Engineer: What surface does the binder cover on this target, a Knr4/Smi1-like domain-containing protein from Pseudomonas?

Analyst: A patch made mostly of loops, with a little helix, mixing hydrophobic and polar side chains. All structures and binding outcomes here come from computation, not from experiment.

Engineer: The target sequence is: MDFEIFERLIDDARQRQPIWFELETDQPPNASQIQHAQQQLNCLLPDDYLRFISRHGGGFFALGTVYSLDPDSSLNLVQLNQQYAALRGQHVLFSDNGCGDLYGFAIRDGRCLPRVSIYRHDDERWSSFAPADFLQFLLAHCVNYQERT

The starting nanobody is: QVQLVESGGGLVQAGGSLKVSCAASGRTSSINSMAWFRQAPGKEREFVSGILRNGAARYADSVKGRFTISRDNTKNTVSLQMDSLKPEDTAVYYCAASSTGGGGFFLVDALDYWGQGTQVTVSS

Modelled complex:
């Protein structure tokens, strides 16, 4: 998904549902914090993830959560990937559903693939997720909550 | 079905401290979000604090820095430590829970289960 289109859809959601954005987000990372996170993970993070975090901070974001690079956050990506090291396999975790399932980027050749994967606790396996595009995932995960007809 | 029972409310002087607790029972393994709301007489129920299963928490601006939410997933309890209490904190405090995803616990409509409430009264 184009990042400018994503930003327009987020702006539209802010205008329609300002209450969804009342929780404080995490602090956007600076370049040094991004470099440190990637060194700790021994992996390059996806461009769309880094653009999102640098613009919006992460943590709690609207109705969802996205692990951030804020070193003071309880939703810090590096810290949570260390905590869940036994489950992540060859993935970098970036969110969860709070019920045992994890969302992650598969790692290949020292870098994250720009596609969403899911670990389902019921079958203890990683599989592909739909939508697999990270920005489309965020729109579904964070801003389509409880839309009424 | 999930049942929520609050305890620990009471009367306290301004500047004092109080801890309220909530015990969850039933199908608790499906609960992701737990939150505290409060309602003063003649006002709408308002968000106080929420916490996810992984311990990530947020606070309403009016209580930030004074209240601390904590969660014990093995006992299925959530607690709210309330320090530096003000008369404006006087309300019935409700525990709430939801099985749905993450960050929406500040919205009344996103919470599936509610307790009966516990009265907190802060005298001047």
């Amino acid at each position: 998904m184009d990042f400018e289109i994503f930003e327009r859809l987020i702006d539209d959601a802010r205008q329609r549902q300002p209450i969804w954005f009342e929780l404080e987000t995490d602090q956007p990372p600076n370049a040094s914090q991004i470099q440190h996170a990637q060194q700790q993970l021994n992996c390059l993070l996806p461009d769309d993830y880094l653009r999102f975090i640098s613009r919006h901070g992460g943590g709690f974001f609207a109705l969802g959560t996205v692990y951030s690079l804020d070193p003071d956050s309880s939703l810090n990506l590096v810290q949570l990937n260390q905590q869940y090291a036994a489950l992540r396999g060859q993935h970098v975790l970036f969110s969860d559903n709070g019920c045992g399932d994890l969302y992650g980027f598969a790692i290949r050749d020292g870098r994250c693939l720009p596609r969403v994967s899911i670990y389902r606790h019921d079958d203890e396996r990683w599989s592909s997720f739909a939508p697999a595009d990270f920005l489309q995932f965020l729109l579904a995960h964070c801003v389509n909550y409880q839309e009424r007809t | 079905q999930v049942q929520l029972v609050e305890s620990g409310g009471g009367l306290v002087q301004a500047g004092g401290s109080l801890k309220v607790s909530c015990a969850a029972s039933g199908r608790t393994s499906s609960i992701n979000s737990m939150a505290w709301f409060r309602q003063a007489p003649g006002k709408e129920r308002e968000f106080v604090s929420g916490i996810l299963r992984n311990g990530a928490a947020r606070y309403a601006d009016s209580v930030k820095g004074r209240f601390t939410i904590s969660r014990d997933n093995t006992k299925n309890t959530v607690s709210l430590q309330m320090d530096s209490l003000k008369p404006e904190d006087t309300a019935v405090y409700y525990c709430a829970a939801s099985s749905t995803g993450g960050g929406g616990f500040f919205l009344v409509d996103a919470l599936d289960y509610w307790g009966q409430g516990t009265q907190v009264t802060v005298s001047s």

Numbering is sequential along each chain. The first mutant is Gly101→Tyr in CDR3, where the glycine grazes target Leu63 and Asn97. What happens?

Analyst: Predicted binding is essentially unchanged. The tyrosine packs against target Leu63, apparently to little benefit, so the starting design remains the baseline.

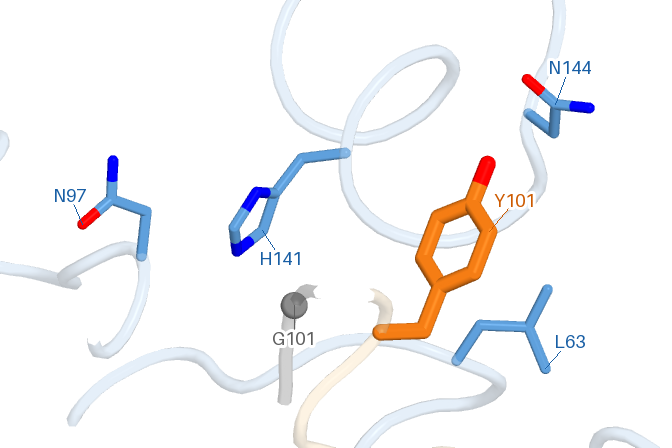
Gly101→Tyr near target Leu63 and Asn97, with old side chains gray, new ones orange and target residues blue. Only one of the repeated predictions is pictured each time, with dashes for its possible hydrogen bonds; some don't hold up in repeat predictions, and the text doesn't count them.

Engineer: Next is Arg58→Gly in CDR2 with Ser99→Leu in CDR3. The arginine packs on target Leu23 and Phe60, hydrogen-bonds to the Glu24 backbone and forms a salt bridge with Asp26. The serine brushes target Cys99.

Analyst: Computed binding goes up, and this pair becomes the baseline. Gly58 gives up the arginine's polar bonds and most of its packing, Leu99 only skims target Gly98 and Cys99, and binder Phe106 gains target Ala62. These contacts hardly explain the gain, and neither substitution can be credited alone.

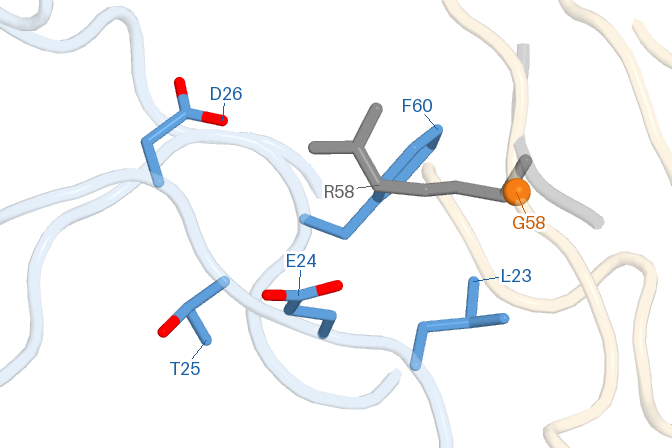
Arg58→Gly with target Leu23, Glu24, Asp26 and Phe60.

Engineer: What about Ala56→Leu? That CDR2 alanine rests against target Phe60 and Leu75.

Analyst: The mutant ranks far lower. Leucine keeps both partners and adds target Gly59 and a backbone hydrogen bond to Ser74, but binder Phe106 loses target Ala62. The extra bulk may shift how the nanobody sits.

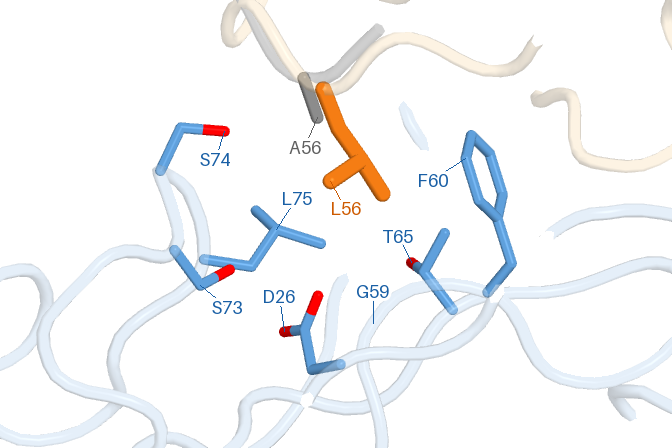
Ala56→Leu among target Gly59, Phe60, Ser74 and Leu75.

Engineer: And Gly58→Asp with Thr100→Trp? Gly58 lightly touches target Leu23 and Phe60, while Thr100 in CDR3 grazes target Asn97 and Cys99.

Analyst: Predicted binding is much weaker, and no reliable arrangement of the complex emerges. Aspartate might be repelled by target Glu24 and Asp26, or tryptophan might not fit.

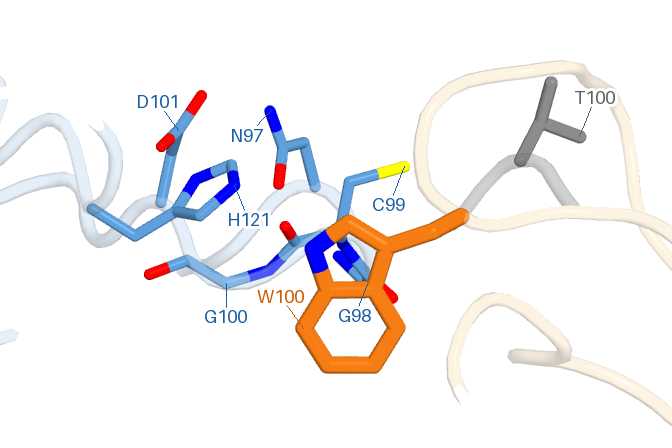
Thr100→Trp laid onto the earlier design's pose, near target Asn97, Gly98 and Cys99.

Engineer: Now Ala56→Asn with Gly103→Phe. The alanine contacts target Phe60 and Leu75, and Gly103 in CDR3 shares a backbone hydrogen bond with target Leu63.

Analyst: Computed binding falls steeply, and the nanobody's placement becomes uncertain. Both substitutions enlarge small residues lying against the target, so either could cause crowding.

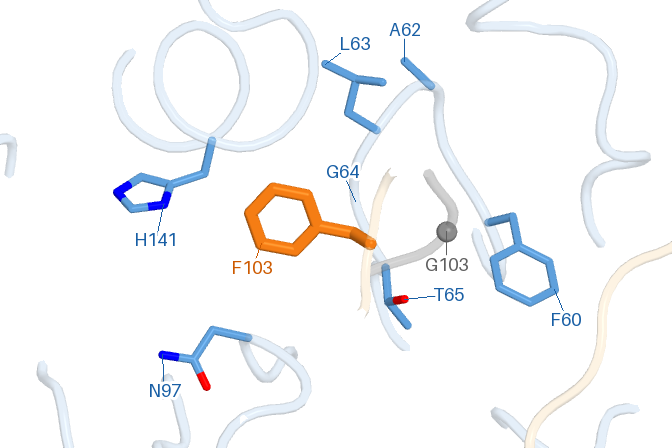
Gly103→Phe near target Leu63, Gly64 and Thr65.

Engineer: How do Gly104→Glu and Leu107→Gly fare together in CDR3? Gly104 hydrogen-bonds to target Leu63, backbone to backbone, and Leu107 packs against target Ile19, Trp20 and Leu63.

Analyst: They are predicted to weaken binding greatly, leaving no trustworthy pose. Placing a charge beside a greasy patch and removing a leucine that covers it are both plausible causes.

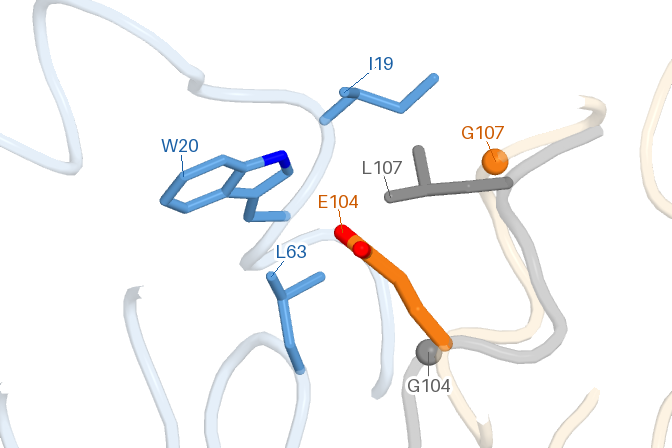
Gly104→Glu and Leu107→Gly laid onto the earlier design's pose, with target Ile19, Trp20 and Leu63.

Engineer: What does Ala57→Val do? This CDR2 alanine only just reaches target Phe60.

Analyst: It ranks far below the baseline, with no dependable binding mode. So light a contact doesn't explain that, though valine's branching might disturb the loop.

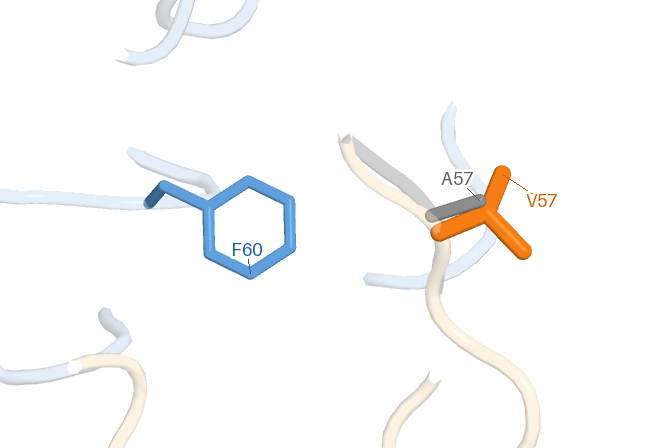
Ala57→Val beside target Phe60.

Engineer: Take Gly104→Thr, at the glycine whose backbone bonds to target Leu63.

Analyst: Predicted binding is improved, making this the baseline. Threonine packs on target Leu63 in place of that bond, while binder Phe106 loses target Ile19 and Ala62. A branched residue may steady a loop rich in flexible glycines.

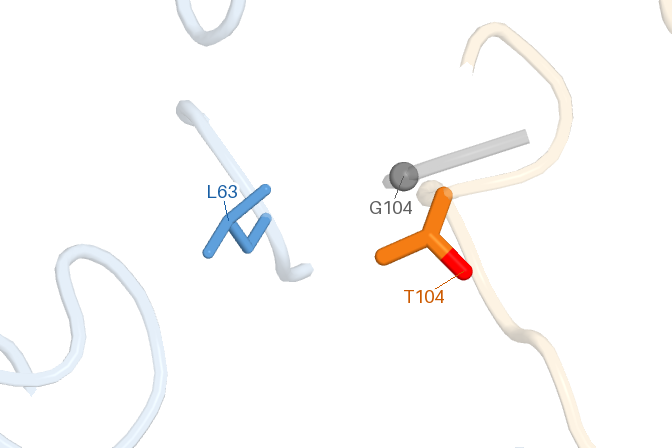
Gly104→Thr next to target Leu63.

Engineer: Then Phe106→Leu, where the CDR3 ring lies against target Trp20 and Leu23?

Analyst: This ranks higher and is carried forward. Leucine keeps both contacts. Binder Gly103 regains its backbone bond to target Leu63, and binder Leu107 gains packing on target Trp20 and Leu63, although Thr104 eases away from that leucine. The smaller hydrophobic side chain probably lets its neighbors settle closer.

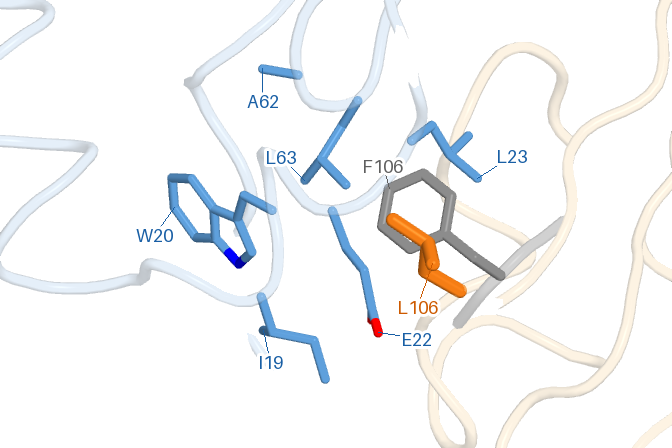
Phe106→Leu with target Trp20, Leu23 and Leu63.

Engineer: Next door is Phe105→Ile. That ring packs on target Leu23 and Phe60.

Analyst: Computed binding goes down. Isoleucine holds target Leu23 but loses Phe60, and binder Leu107 loses target Trp20, despite a new backbone bond from binder Ala56 to target Ser74. The ring seems needed to span both partners.

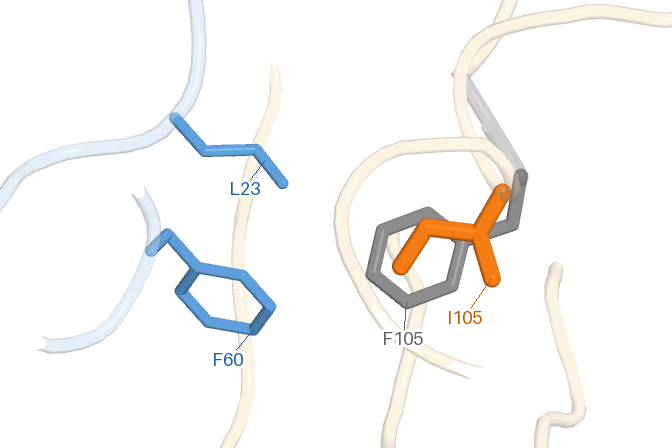
Phe105→Ile with target Leu23 and Phe60.

Engineer: What about Gly103→Phe by itself, replacing the glycine bonded to target Leu63?

Analyst: Predicted binding is sharply reduced. The ring packs on target Gly64, Thr65, Asp96, Asn97 and Gly98, and binder Thr104 and Leu106 gain target Leu63. But the backbone bond disappears, and binder Asp109 loses its hydrogen bond and packing with target Tyr145. Making room for the ring likely displaces CDR3.

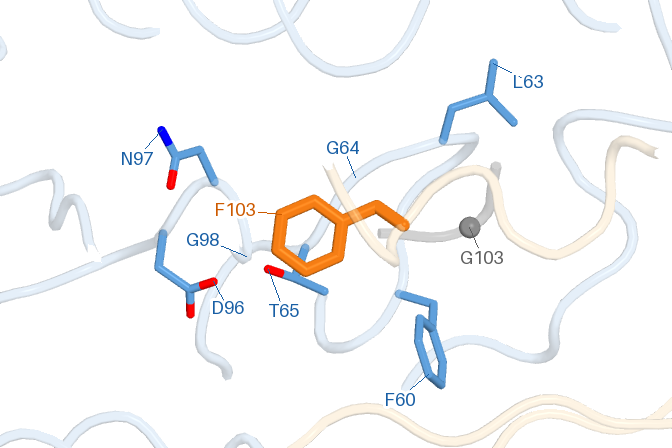
Gly103→Phe with target Leu63, Gly64, Thr65, Asp96, Asn97 and Gly98.

Engineer: And Ala56→Ile, at the alanine facing target Phe60 and Leu75?

Analyst: The mutant ranks much lower. Isoleucine retains those contacts and adds target Ser74, but binder Leu52 comes off target Phe60. As with leucine, a larger side chain here appears to disrupt packing elsewhere.

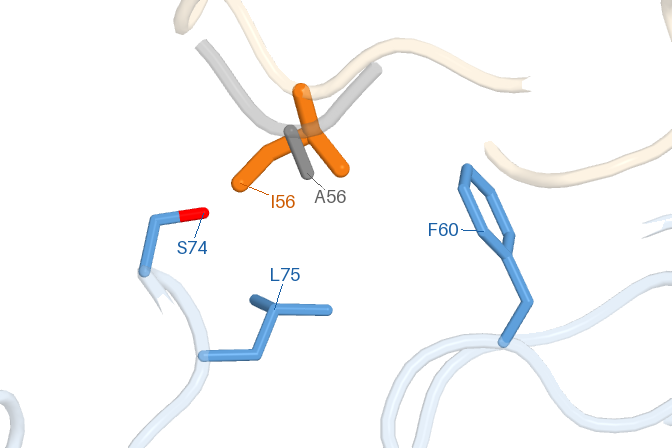
Ala56→Ile among target Phe60, Ser74 and Leu75.

Engineer: Consider Gly58→Ile with Gly103→Trp. The first glycine skims target Leu23 and Phe60, and the second makes the backbone bond to target Leu63.

Analyst: Computed binding drops a long way, and the docking is too uncertain to read. Tryptophan may crowd the site as phenylalanine seems to, but the isoleucine's share is unknown.

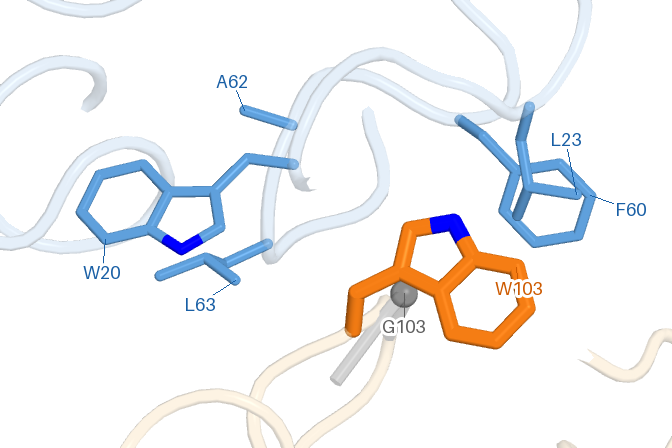
Gly103→Trp near target Phe60, Ala62 and Leu63.

Engineer: How does Leu107→Lys do? The leucine packs against target Trp20, Leu63 and Tyr145.

Analyst: It is predicted to weaken binding severely. Lysine still lies on target Trp20 and Leu63, but target Tyr145 loses contact with it and with binder Asp109 and Ala110. A charged tip probably suits this hydrophobic cluster poorly.

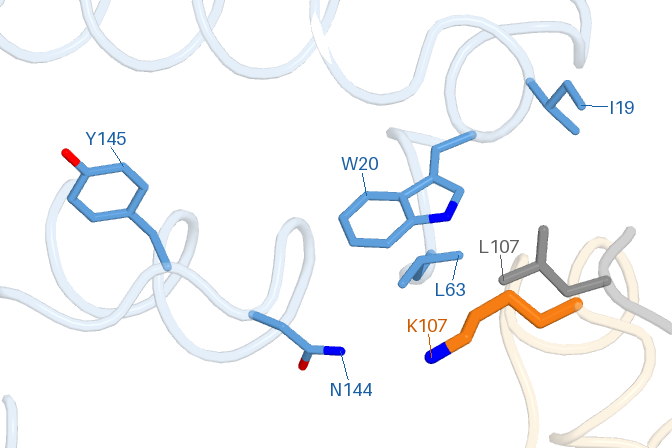
Leu107→Lys with target Trp20, Leu63 and Tyr145.

Engineer: What of Thr104→Ile, where the threonine now just brushes target Leu63?

Analyst: Predicted binding stays about level, so threonine is kept. Isoleucine makes a backbone bond to target Leu63 and packs on Tyr145 without clear benefit. The branching both residues share may matter more than the hydroxyl.

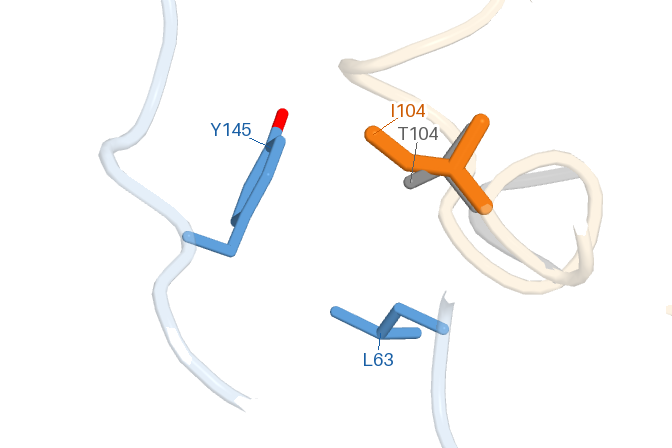
Thr104→Ile beside target Leu63 and Tyr145.

Engineer: And Leu111→Trp in CDR3? The leucine makes glancing contact with target Arg148.

Analyst: Predicted binding is far weaker. Tryptophan also only grazes that arginine, while binder Asn32 in CDR1 loses its hydrogen bond to the target Gly98 backbone. The local contacts don't explain this, though the bulk may rearrange the loops.

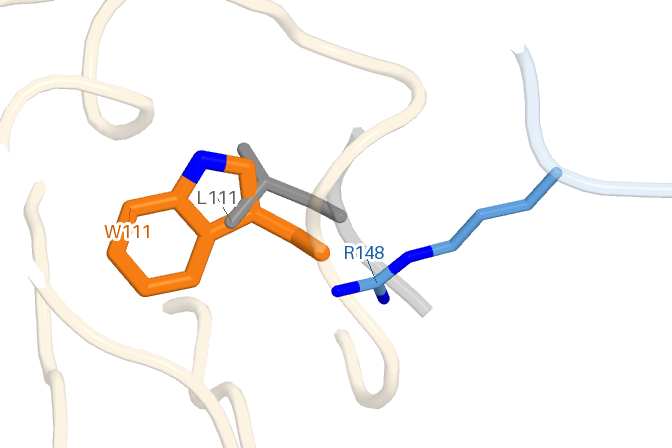
Leu111→Trp near target Arg148.

Engineer: Which design comes out best overall?

Analyst: The one carrying Arg58→Gly, Ser99→Leu, Gly104→Thr and Phe106→Leu. It ranks far above the start, with a confidently predicted interface. Its sequence is: QVQLVESGGGLVQAGGSLKVSCAASGRTSSINSMAWFRQAPGKEREFVSGILRNGAAGYADSVKGRFTISRDNTKNTVSLQMDSLKPEDTAVYYCAASLTGGGTFLLVDALDYWGQGTQVTVSS

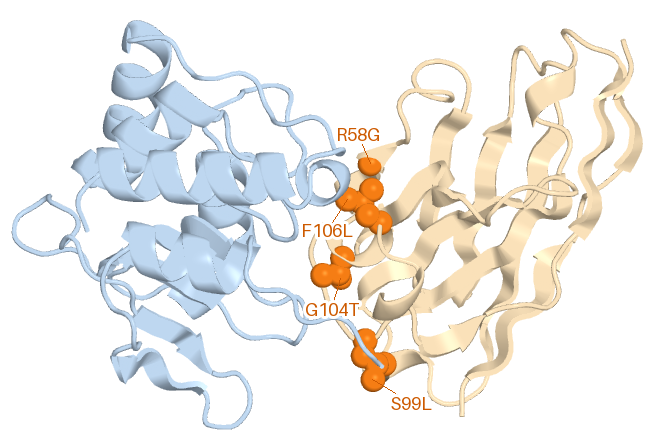
The final complex, with the target pale blue, the binder pale orange and side chains that differ from the start as orange spheres.

Engineer: So what does this target want from a binder?

Analyst: The predictions favor well-fitted hydrophobic cover for target Trp20, Leu23, Phe60, Leu63 and Tyr145. On the binder, that means an aromatic ring at 105 and leucines at 106 and 107, supported by Phe47, Leu52 and Ala110. They also favor alanines at 56 and 57, glycine at 103 for the backbone bond, and threonine or isoleucine at 104.

Polar links complete the modelled interface: binder Asn32 to target Gly98, binder Lys64 to target Glu24, binder Asp109 to target Tyr145, and binder Asp112 to target Arg148. None of those binder residues is varied here, so their worth is untested.

The predictions argue against added bulk at binder positions 56, 57, 103 and 111, and against lysine at 107. A larger side chain can gain contacts of its own while costing those of its neighbors.